The binder covers a surface of a bacterial DUF4435 domain-containing protein where strands expose tyrosine side chains, flanked by acidic loops and a helix bearing both charges. It is a minibinder of 73 residues that meets this surface with two helices and their connecting loop. Every structure here is predicted, and every statement about binding comes from computation rather than measurement.

Target sequence: MKYHIEDLRDQLHNHNWIVLKESEGNDLDISEYWTIRHRYQPNKTCTLVFEGMDDLEVLPIEKSYACFLSEEPTISLYFSKSIKLWKRDLNTFILNLNSFIIY

Starting binder sequence: MSEEERKRTAEQLKEIYKRAEAREKRMAATFERLMKEAEEKEEKKAVREQRKHFEKESKKFKKRVKELIKEYS

Predicted structure:
Amino acid sequence: MKYHIEDLRDQLHNHNWIVLKESEGNDLDISEYWTIRHRYQPNKTCTLVFEGMDDLEVLPIEKSYACFLSEEPTISLYFSKSIKLWKRDLNTFILNLNSFIIY
Amino acid sequence: MSEEERKRTAEQLKEIYKRAEAREKRMAATFERLMKEAEEKEEKKAVREQRKHFEKESKKFKKRVKELIKEYS
């Protein structure tokens, strides 16, 4: 069974997104930051913020419940346990990312 | 820990609390969208359960952050 993070990486790659850098989050509510760039928009980068809530330690990215685009937080992805909702939401998220950066 | 370090920590915690409040608004919108997109009764039930779980965890998280702010103030 594929992790949410692995699916996201695959879909980003398949839609011409490159993960340039994966930066450490904080010890309360952010698991990681990803700096990403679209292959056909070489001068524009943006940031995915991965969320995990714990008051004592930084959660690993695999325990994130969601991520969002820092530059436009309404572009967000919930890491649903429902396979069907997950695949649909991931598709929508990728389409929204593409619309944000290209248009 | 110095007084200056305590003040910086308290300010950082206040920003984390504000971020948690913004997160709650964004997640409410996300769950409303997921509910609209859900087609089956089982999918709708899953969204409701996930929303309840998030709200419980977010309330707990905000409470803990408030306690930390008080501790470092």

Each design changes the running best, which at first is the starting binder.

## Design 1: position 64

The binder takes lysine in place of Arg64, a second-helix residue that packs against the target's Asp55 and forms a salt bridge with it. Predicted affinity is essentially unchanged, and arginine stays. Lysine keeps the bridge and touches the target's Leu56, suggesting that either positive side chain serves.

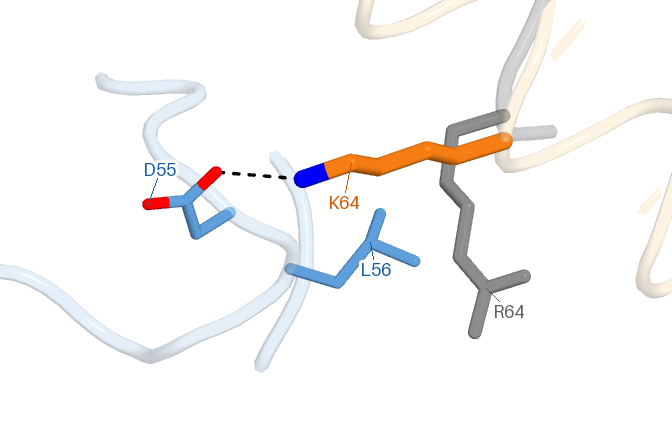
Lysine in place of Arg64 near Asp55 and Leu56, with the old side chain gray, the new one orange and target residues blue. In every panel, a dashed line is a polar contact in that particular model; only those that persist from model to model count as bonds in the text.

## Design 2: positions 23 and 31

The first helix receives tyrosine in place of Arg23 and leucine in place of Phe31. On the target, the arginine pairs with Asp29 and Glu51, touches Met53 and hydrogen-bonds to Tyr65, while the phenylalanine meets Tyr78. This design is predicted to bind more weakly. Leucine still reaches the target's Tyr78, but tyrosine merely rests against its Glu51. The lost salt bridges are a likely cause, though neither change is tested alone.

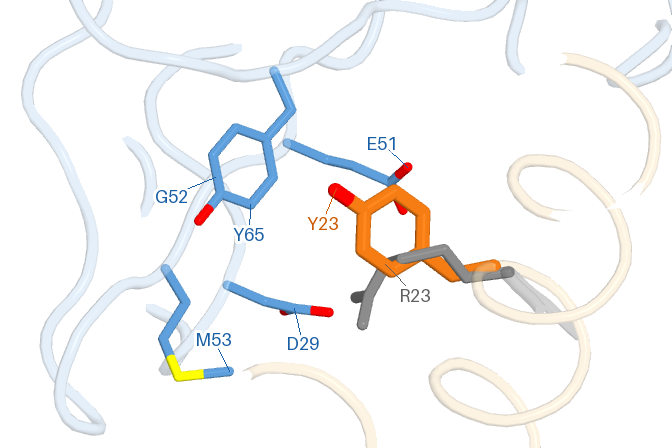
Tyrosine in place of Arg23, with the target's Asp29, Glu51, Met53 and Tyr65.

## Design 3: position 16

This design has lysine in place of Ile16, which grazes the target's Leu28 and Asp29 from the first helix. Predicted affinity falls. Lysine hydrogen-bonds to the backbone of the target's Asp27, but the binder's Leu34, Gln50 and Phe61 lose contacts. A bond at the rim apparently cannot repay those losses.

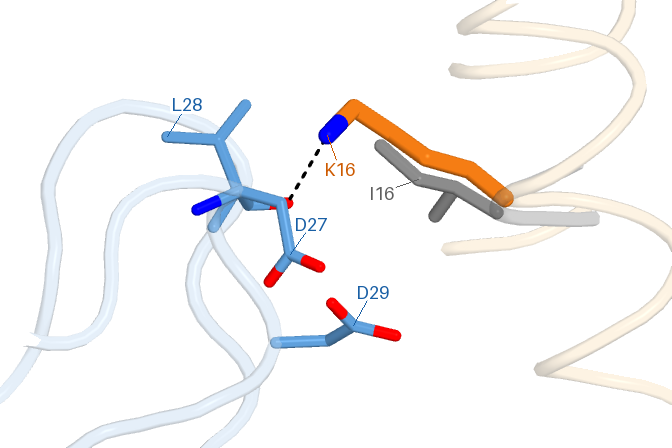
Lysine in place of Ile16, beside the target's Asp27, Leu28 and Asp29.

## Design 4: positions 30 and 43

Proline in place of Thr30 accompanies tyrosine in place of Glu43. The threonine hydrogen-bonds to the target's Ser76, and the glutamate touches its Lys84 and Leu85 and pairs with its Arg88. By the model, this design is far less likely to bind, and it cannot be placed reliably on the target. Proline lacks the backbone hydrogen that a helix needs and may distort the first helix, but the tyrosine could also contribute.

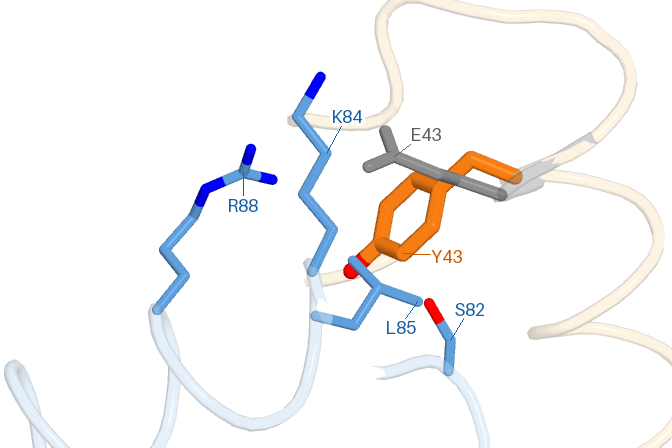
Tyrosine in place of Glu43, laid onto the earlier design's pose near the target's Lys84, Leu85 and Arg88.

## Design 5: position 47

The second helix carries phenylalanine in place of Val47, which only brushes the target's Leu85. Predicted affinity falls sharply. No dependable arrangement of the complex emerges, so contacts offer no explanation. The ring may simply be too large for the space.

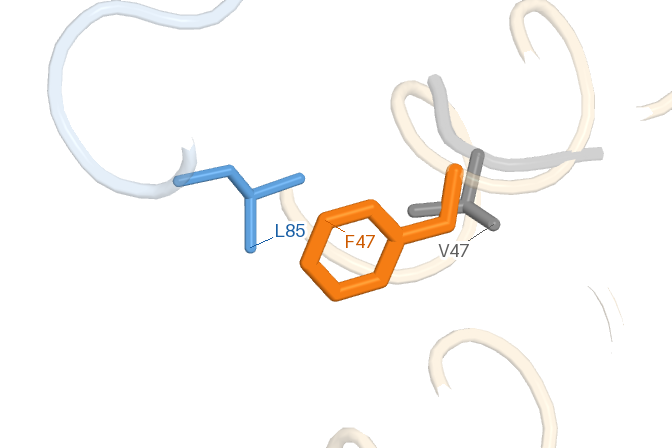
Phenylalanine in place of Val47, superimposed on the earlier design's pose beside the target's Leu85.

## Design 6: position 37

At the end of the first helix comes methionine in place of Glu37, which makes a backbone hydrogen bond with the target's Arg88 and lies near its Asp89. The design is predicted to bind much more tightly and becomes the running best. Methionine keeps that bond and packs against the target's Leu85, Arg88 and Asp89, while the binder's Arg33 gains hydrogen bonds to the target's Ser76. Relief of repulsion between neighbouring acids probably explains much of the gain, outweighing contacts lost by the binder's Arg23 and Gln50.

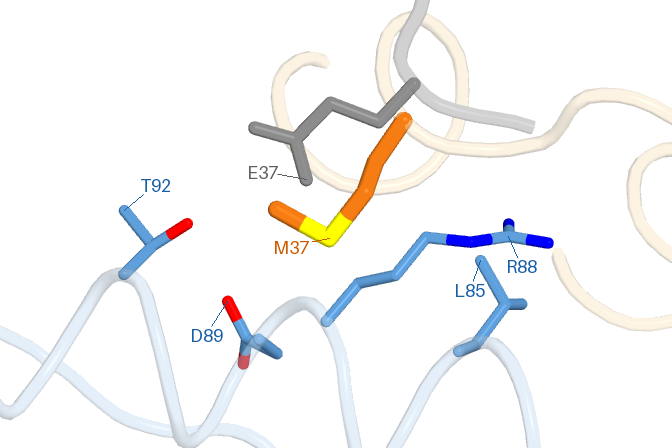
Methionine in place of Glu37, with the target's Leu85, Arg88, Asp89 and Thr92.

## Design 7: positions 30 and 33

The first helix takes phenylalanine in place of Thr30 and histidine in place of Arg33. Both old residues hydrogen-bond to the target's Ser76; the threonine also touches its Tyr78, and the arginine pairs with its Asp89. The predicted effect is strongly negative. Phenylalanine retains the packing, but histidine finds no lasting partner and the binder's Leu34 loses contacts. Dismantling this polar network probably does the damage, though the two changes cannot be separated.

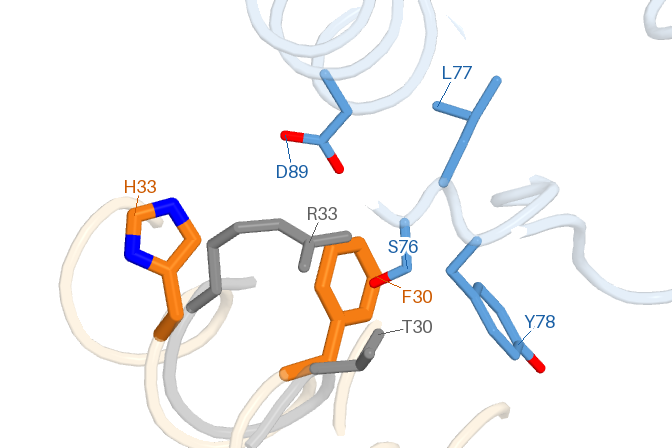
Phenylalanine in place of Thr30 and histidine in place of Arg33, near the target's Ser76, Tyr78 and Asp89.

## Design 8: position 38

The connecting loop receives tryptophan in place of Ala38, which lightly contacts the target's Leu85 and Arg88. The change is expected to reduce affinity greatly. Tryptophan lies against the target's Lys84, Leu85 and Arg88, but the binder's Glu39 loses its salt bridge and its Met37 loses some packing. The bulky ring seems to gain contacts by displacing more useful ones.

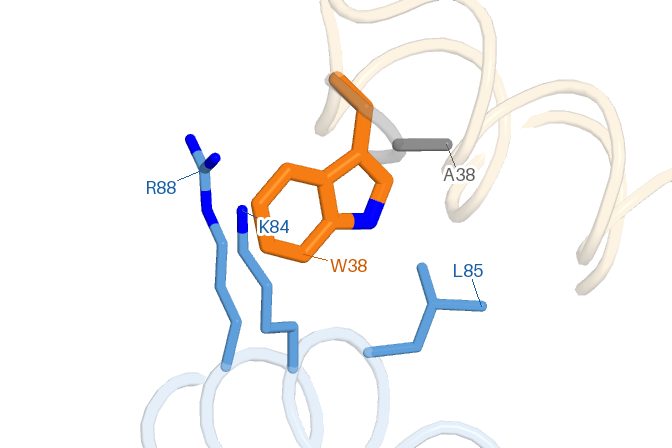
Tryptophan in place of Ala38, beside the target's Lys84, Leu85 and Arg88.

## Design 9: position 50

This design places glutamate in place of Gln50, a second-helix residue resting on the target's Tyr78. Predicted affinity rises, and the change is carried forward. Glutamate keeps that contact and hydrogen-bonds to the target's Ser80 and the backbone of its Lys81. A carboxylate is a strong hydrogen-bond acceptor, which may suit this loop better than an amide does.

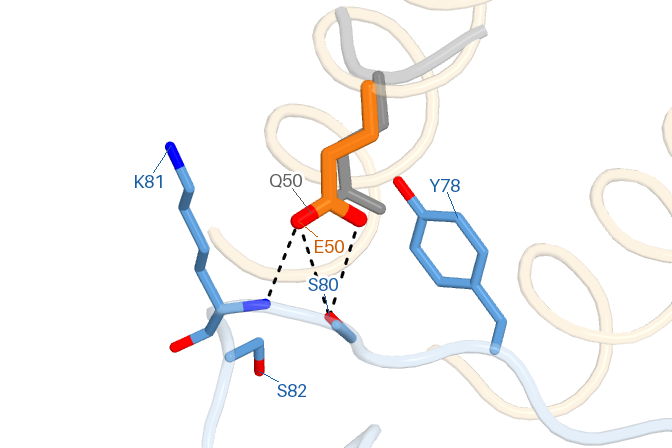
Glutamate in place of Gln50, with the target's Tyr78, Ser80 and Lys81.

## Design 10: position 26

The first helix has tyrosine in place of Arg26, which pairs with the target's Glu51 and lies against its Phe68 and Pro73. The predicted effect is neutral, so arginine remains. Tyrosine hydrogen-bonds to the target's Ser76 and the backbone of its Pro73, apparently an even trade for the old contacts.

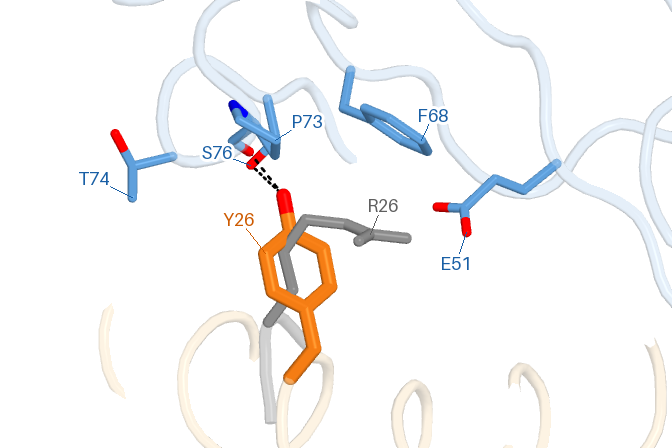
Tyrosine in place of Arg26, among the target's Glu51, Phe68, Pro73 and Ser76.

## Design 11: positions 46 and 57

The second helix takes valine in place of Ala46, which has no consistent target contact, and glutamine in place of Glu57, which skims the target's Met53. By the model, this design is more likely to bind, and both changes join the running best. Valine just reaches the target's Ser80 and Ser82, and glutamine its Met53, Asp54 and Asp55. Such faint contacts explain little. Removing a negative charge beside an acidic loop may help, but neither change can be credited alone.

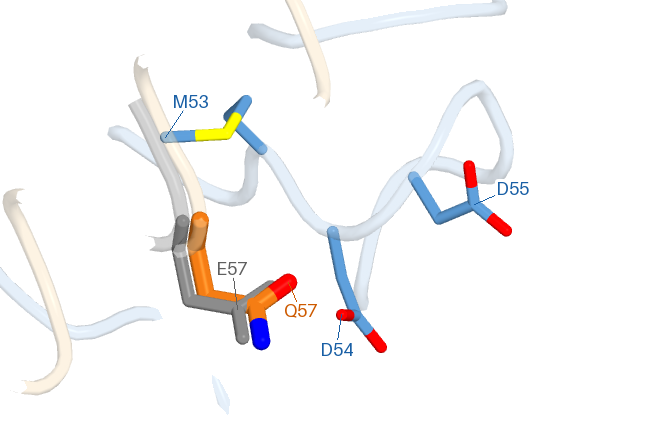
Glutamine in place of Glu57, near the target's Met53, Asp54 and Asp55.

## Design 12: position 43

The change is aspartate in place of Glu43, which touches the target's Lys84 and Leu85 and bridges to its Arg88. Predicted affinity holds steady, and glutamate stays. The shorter acid gives up the bridge but still meets the target's Leu85 and hydrogen-bonds to its Ser82, which may compensate.

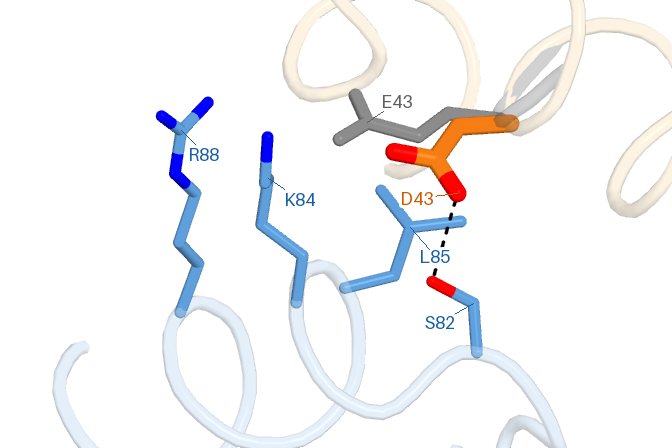
Aspartate in place of Glu43, with the target's Ser82, Lys84, Leu85 and Arg88.

## Design 13: position 41

Early in the second helix comes glutamate in place of Lys41, which has no regular partner on the target. By the model, binding is about as likely as before, and lysine remains. Glutamate also stays clear of the target, presumably why reversing the charge matters so little.

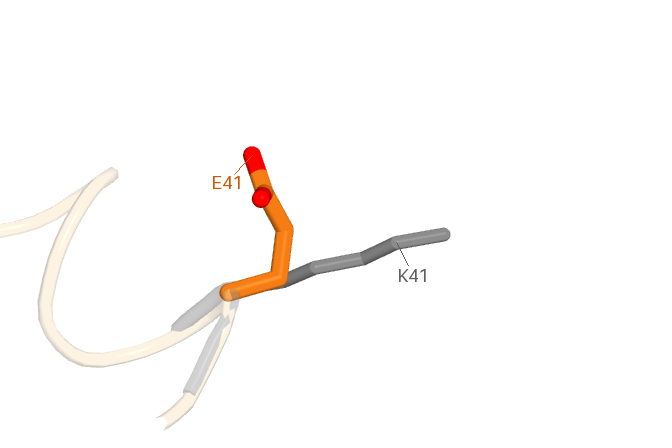
Glutamate in place of Lys41, with no target residue near enough to draw.

## Design 14: positions 33 and 34

Methionine in place of Arg33 comes with isoleucine in place of Leu34. The arginine bonds to the target's Ser76 and Asp89, and the leucine rests against its Tyr78 and Asp89. The pair is expected to reduce affinity. Isoleucine keeps the packing and adds the target's Leu85, whereas methionine scarcely reaches its Asp89. Loss of the arginine's polar bonds is the likelier cause and would fit design 7, although neither design isolates it.

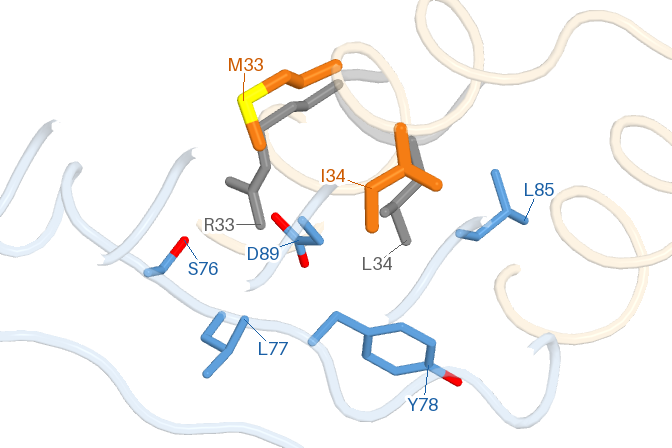
Methionine in place of Arg33 and isoleucine in place of Leu34, near the target's Ser76, Tyr78, Leu85 and Asp89.

## Design 15: position 60

The second helix carries leucine in place of Lys60, which forms a salt bridge with the target's Asp55. Predicted affinity is about the same, and lysine is retained. Leucine only grazes that aspartate. The bridge may be dispensable because the binder's Arg64 engages the same acid.

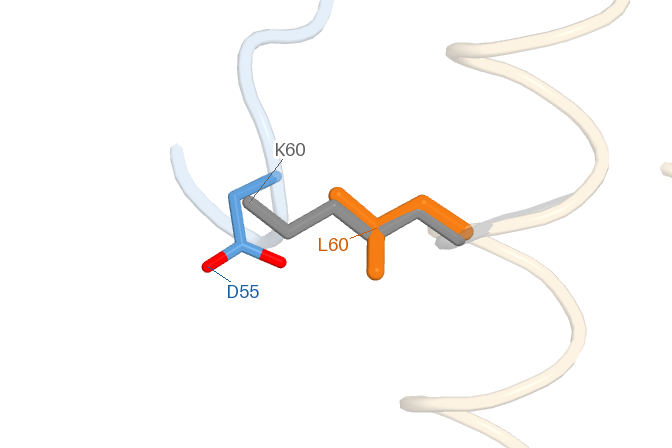
Leucine in place of Lys60, beside the target's Asp55.

## Design 16: position 57

This design has asparagine in place of Gln57, which lightly touches the target's Met53, Asp54 and Asp55. The predicted effect is negligible, so glutamine stays. Asparagine adds a hydrogen bond to the backbone of the target's Met53, yet either neutral amide seems adequate beside this acidic loop.

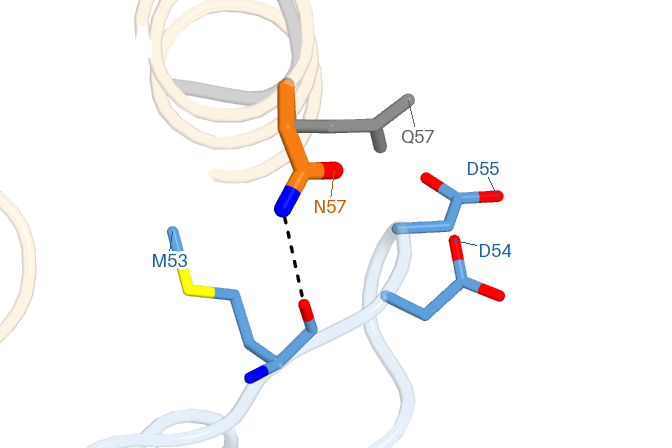
Asparagine in place of Gln57, with the target's Met53, Asp54 and Asp55.

## Design 17: position 37

The binder takes tyrosine in place of Met37, which now lies against the target's Arg88, Asp89 and Thr92. It is predicted to bind about as tightly, and methionine remains. Tyrosine packs against the target's Arg88 and Asp89 and hydrogen-bonds to its Asp89 and Thr92. Two quite different uncharged side chains thus serve, supporting the inference that the original glutamate's charge is unfavourable.

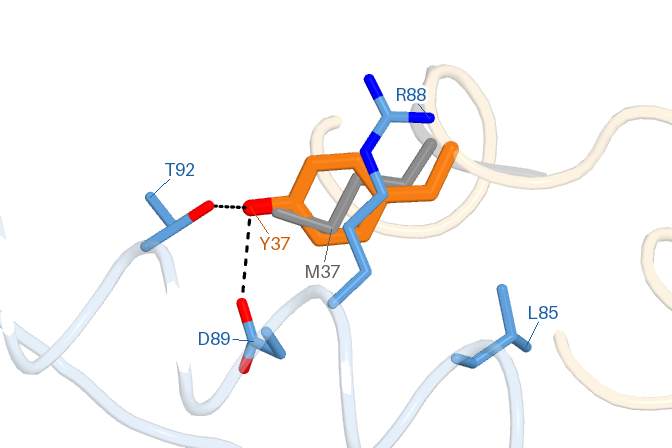
Tyrosine in place of Met37, near the target's Arg88, Asp89 and Thr92.

## Design 18: positions 11 and 43

Lysine in place of Glu11 accompanies aspartate in place of Glu43. The first glutamate has no stable target contact, and the second meets the target's Lys84, Leu85 and Arg88. Predicted affinity stays level, and neither change is kept. Lysine finds no partner, while aspartate contacts the target's Ser82 and Leu85, apparently repeating the even exchange of design 12.

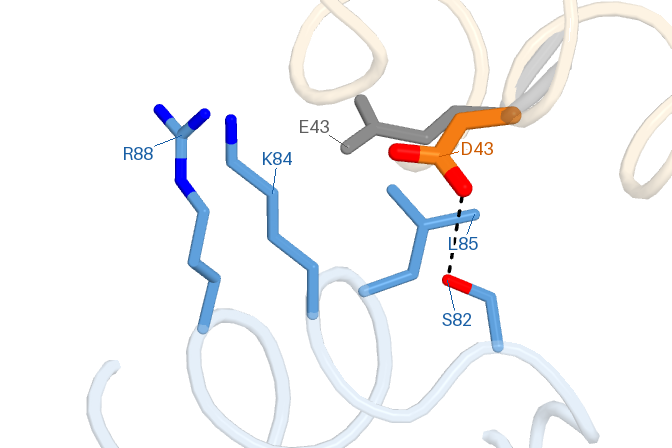
Aspartate in place of Glu43, beside the target's Ser82, Lys84, Leu85 and Arg88.

## What the predictions favor

The best overall is design 11, which has methionine in place of Glu37, valine in place of Ala46, glutamate in place of Gln50 and glutamine in place of Glu57. It is predicted to bind much more tightly than the starting binder, with a confidently modelled interface.

Final binder sequence: MSEEERKRTAEQLKEIYKRAEAREKRMAATFERLMKMAEEKEEKKVVREERKHFEKQSKKFKKRVKELIKEYS

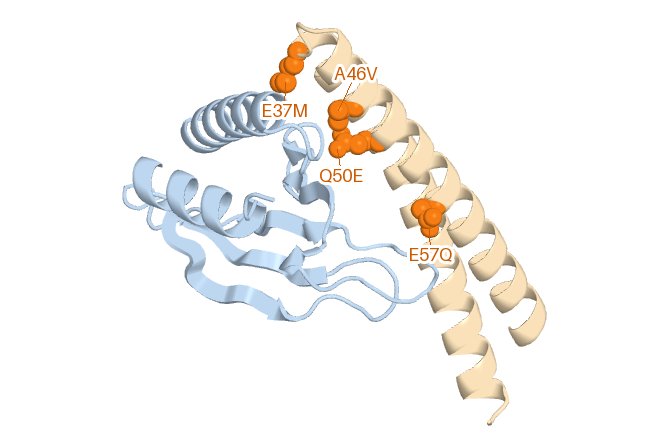
The whole final complex, with the target pale blue, the binder pale orange and side chains that differ from the start as orange spheres.

The predictions favor a hydrophobic centre ringed by matched polar groups. The binder's Met27, Phe31, Leu34, Phe54 and Phe61 cover the target's Tyr65, Tyr78, Met53 and Leu28. Binder arginines at 19, 23 and 33 meet the target's Asp29, Glu51 and Asp89, and threonine at 30 bonds to its Ser76. Designs that replace the binder's Arg23, Thr30 or Arg33 all fare worse, though always with a second change present.

Binder position 37 is best given a sizeable uncharged side chain, and 50 a glutamate facing the target's Ser80 and Lys81. Either acid suits binder position 43, either amide 57, lysine or arginine 64, and arginine or tyrosine 26. The predictions disfavor an acid at 37, lysine at 16 and large rings at 38 or 47, and proline within the first helix is suspect. Added contacts appear worthwhile chiefly when the surrounding interface survives them.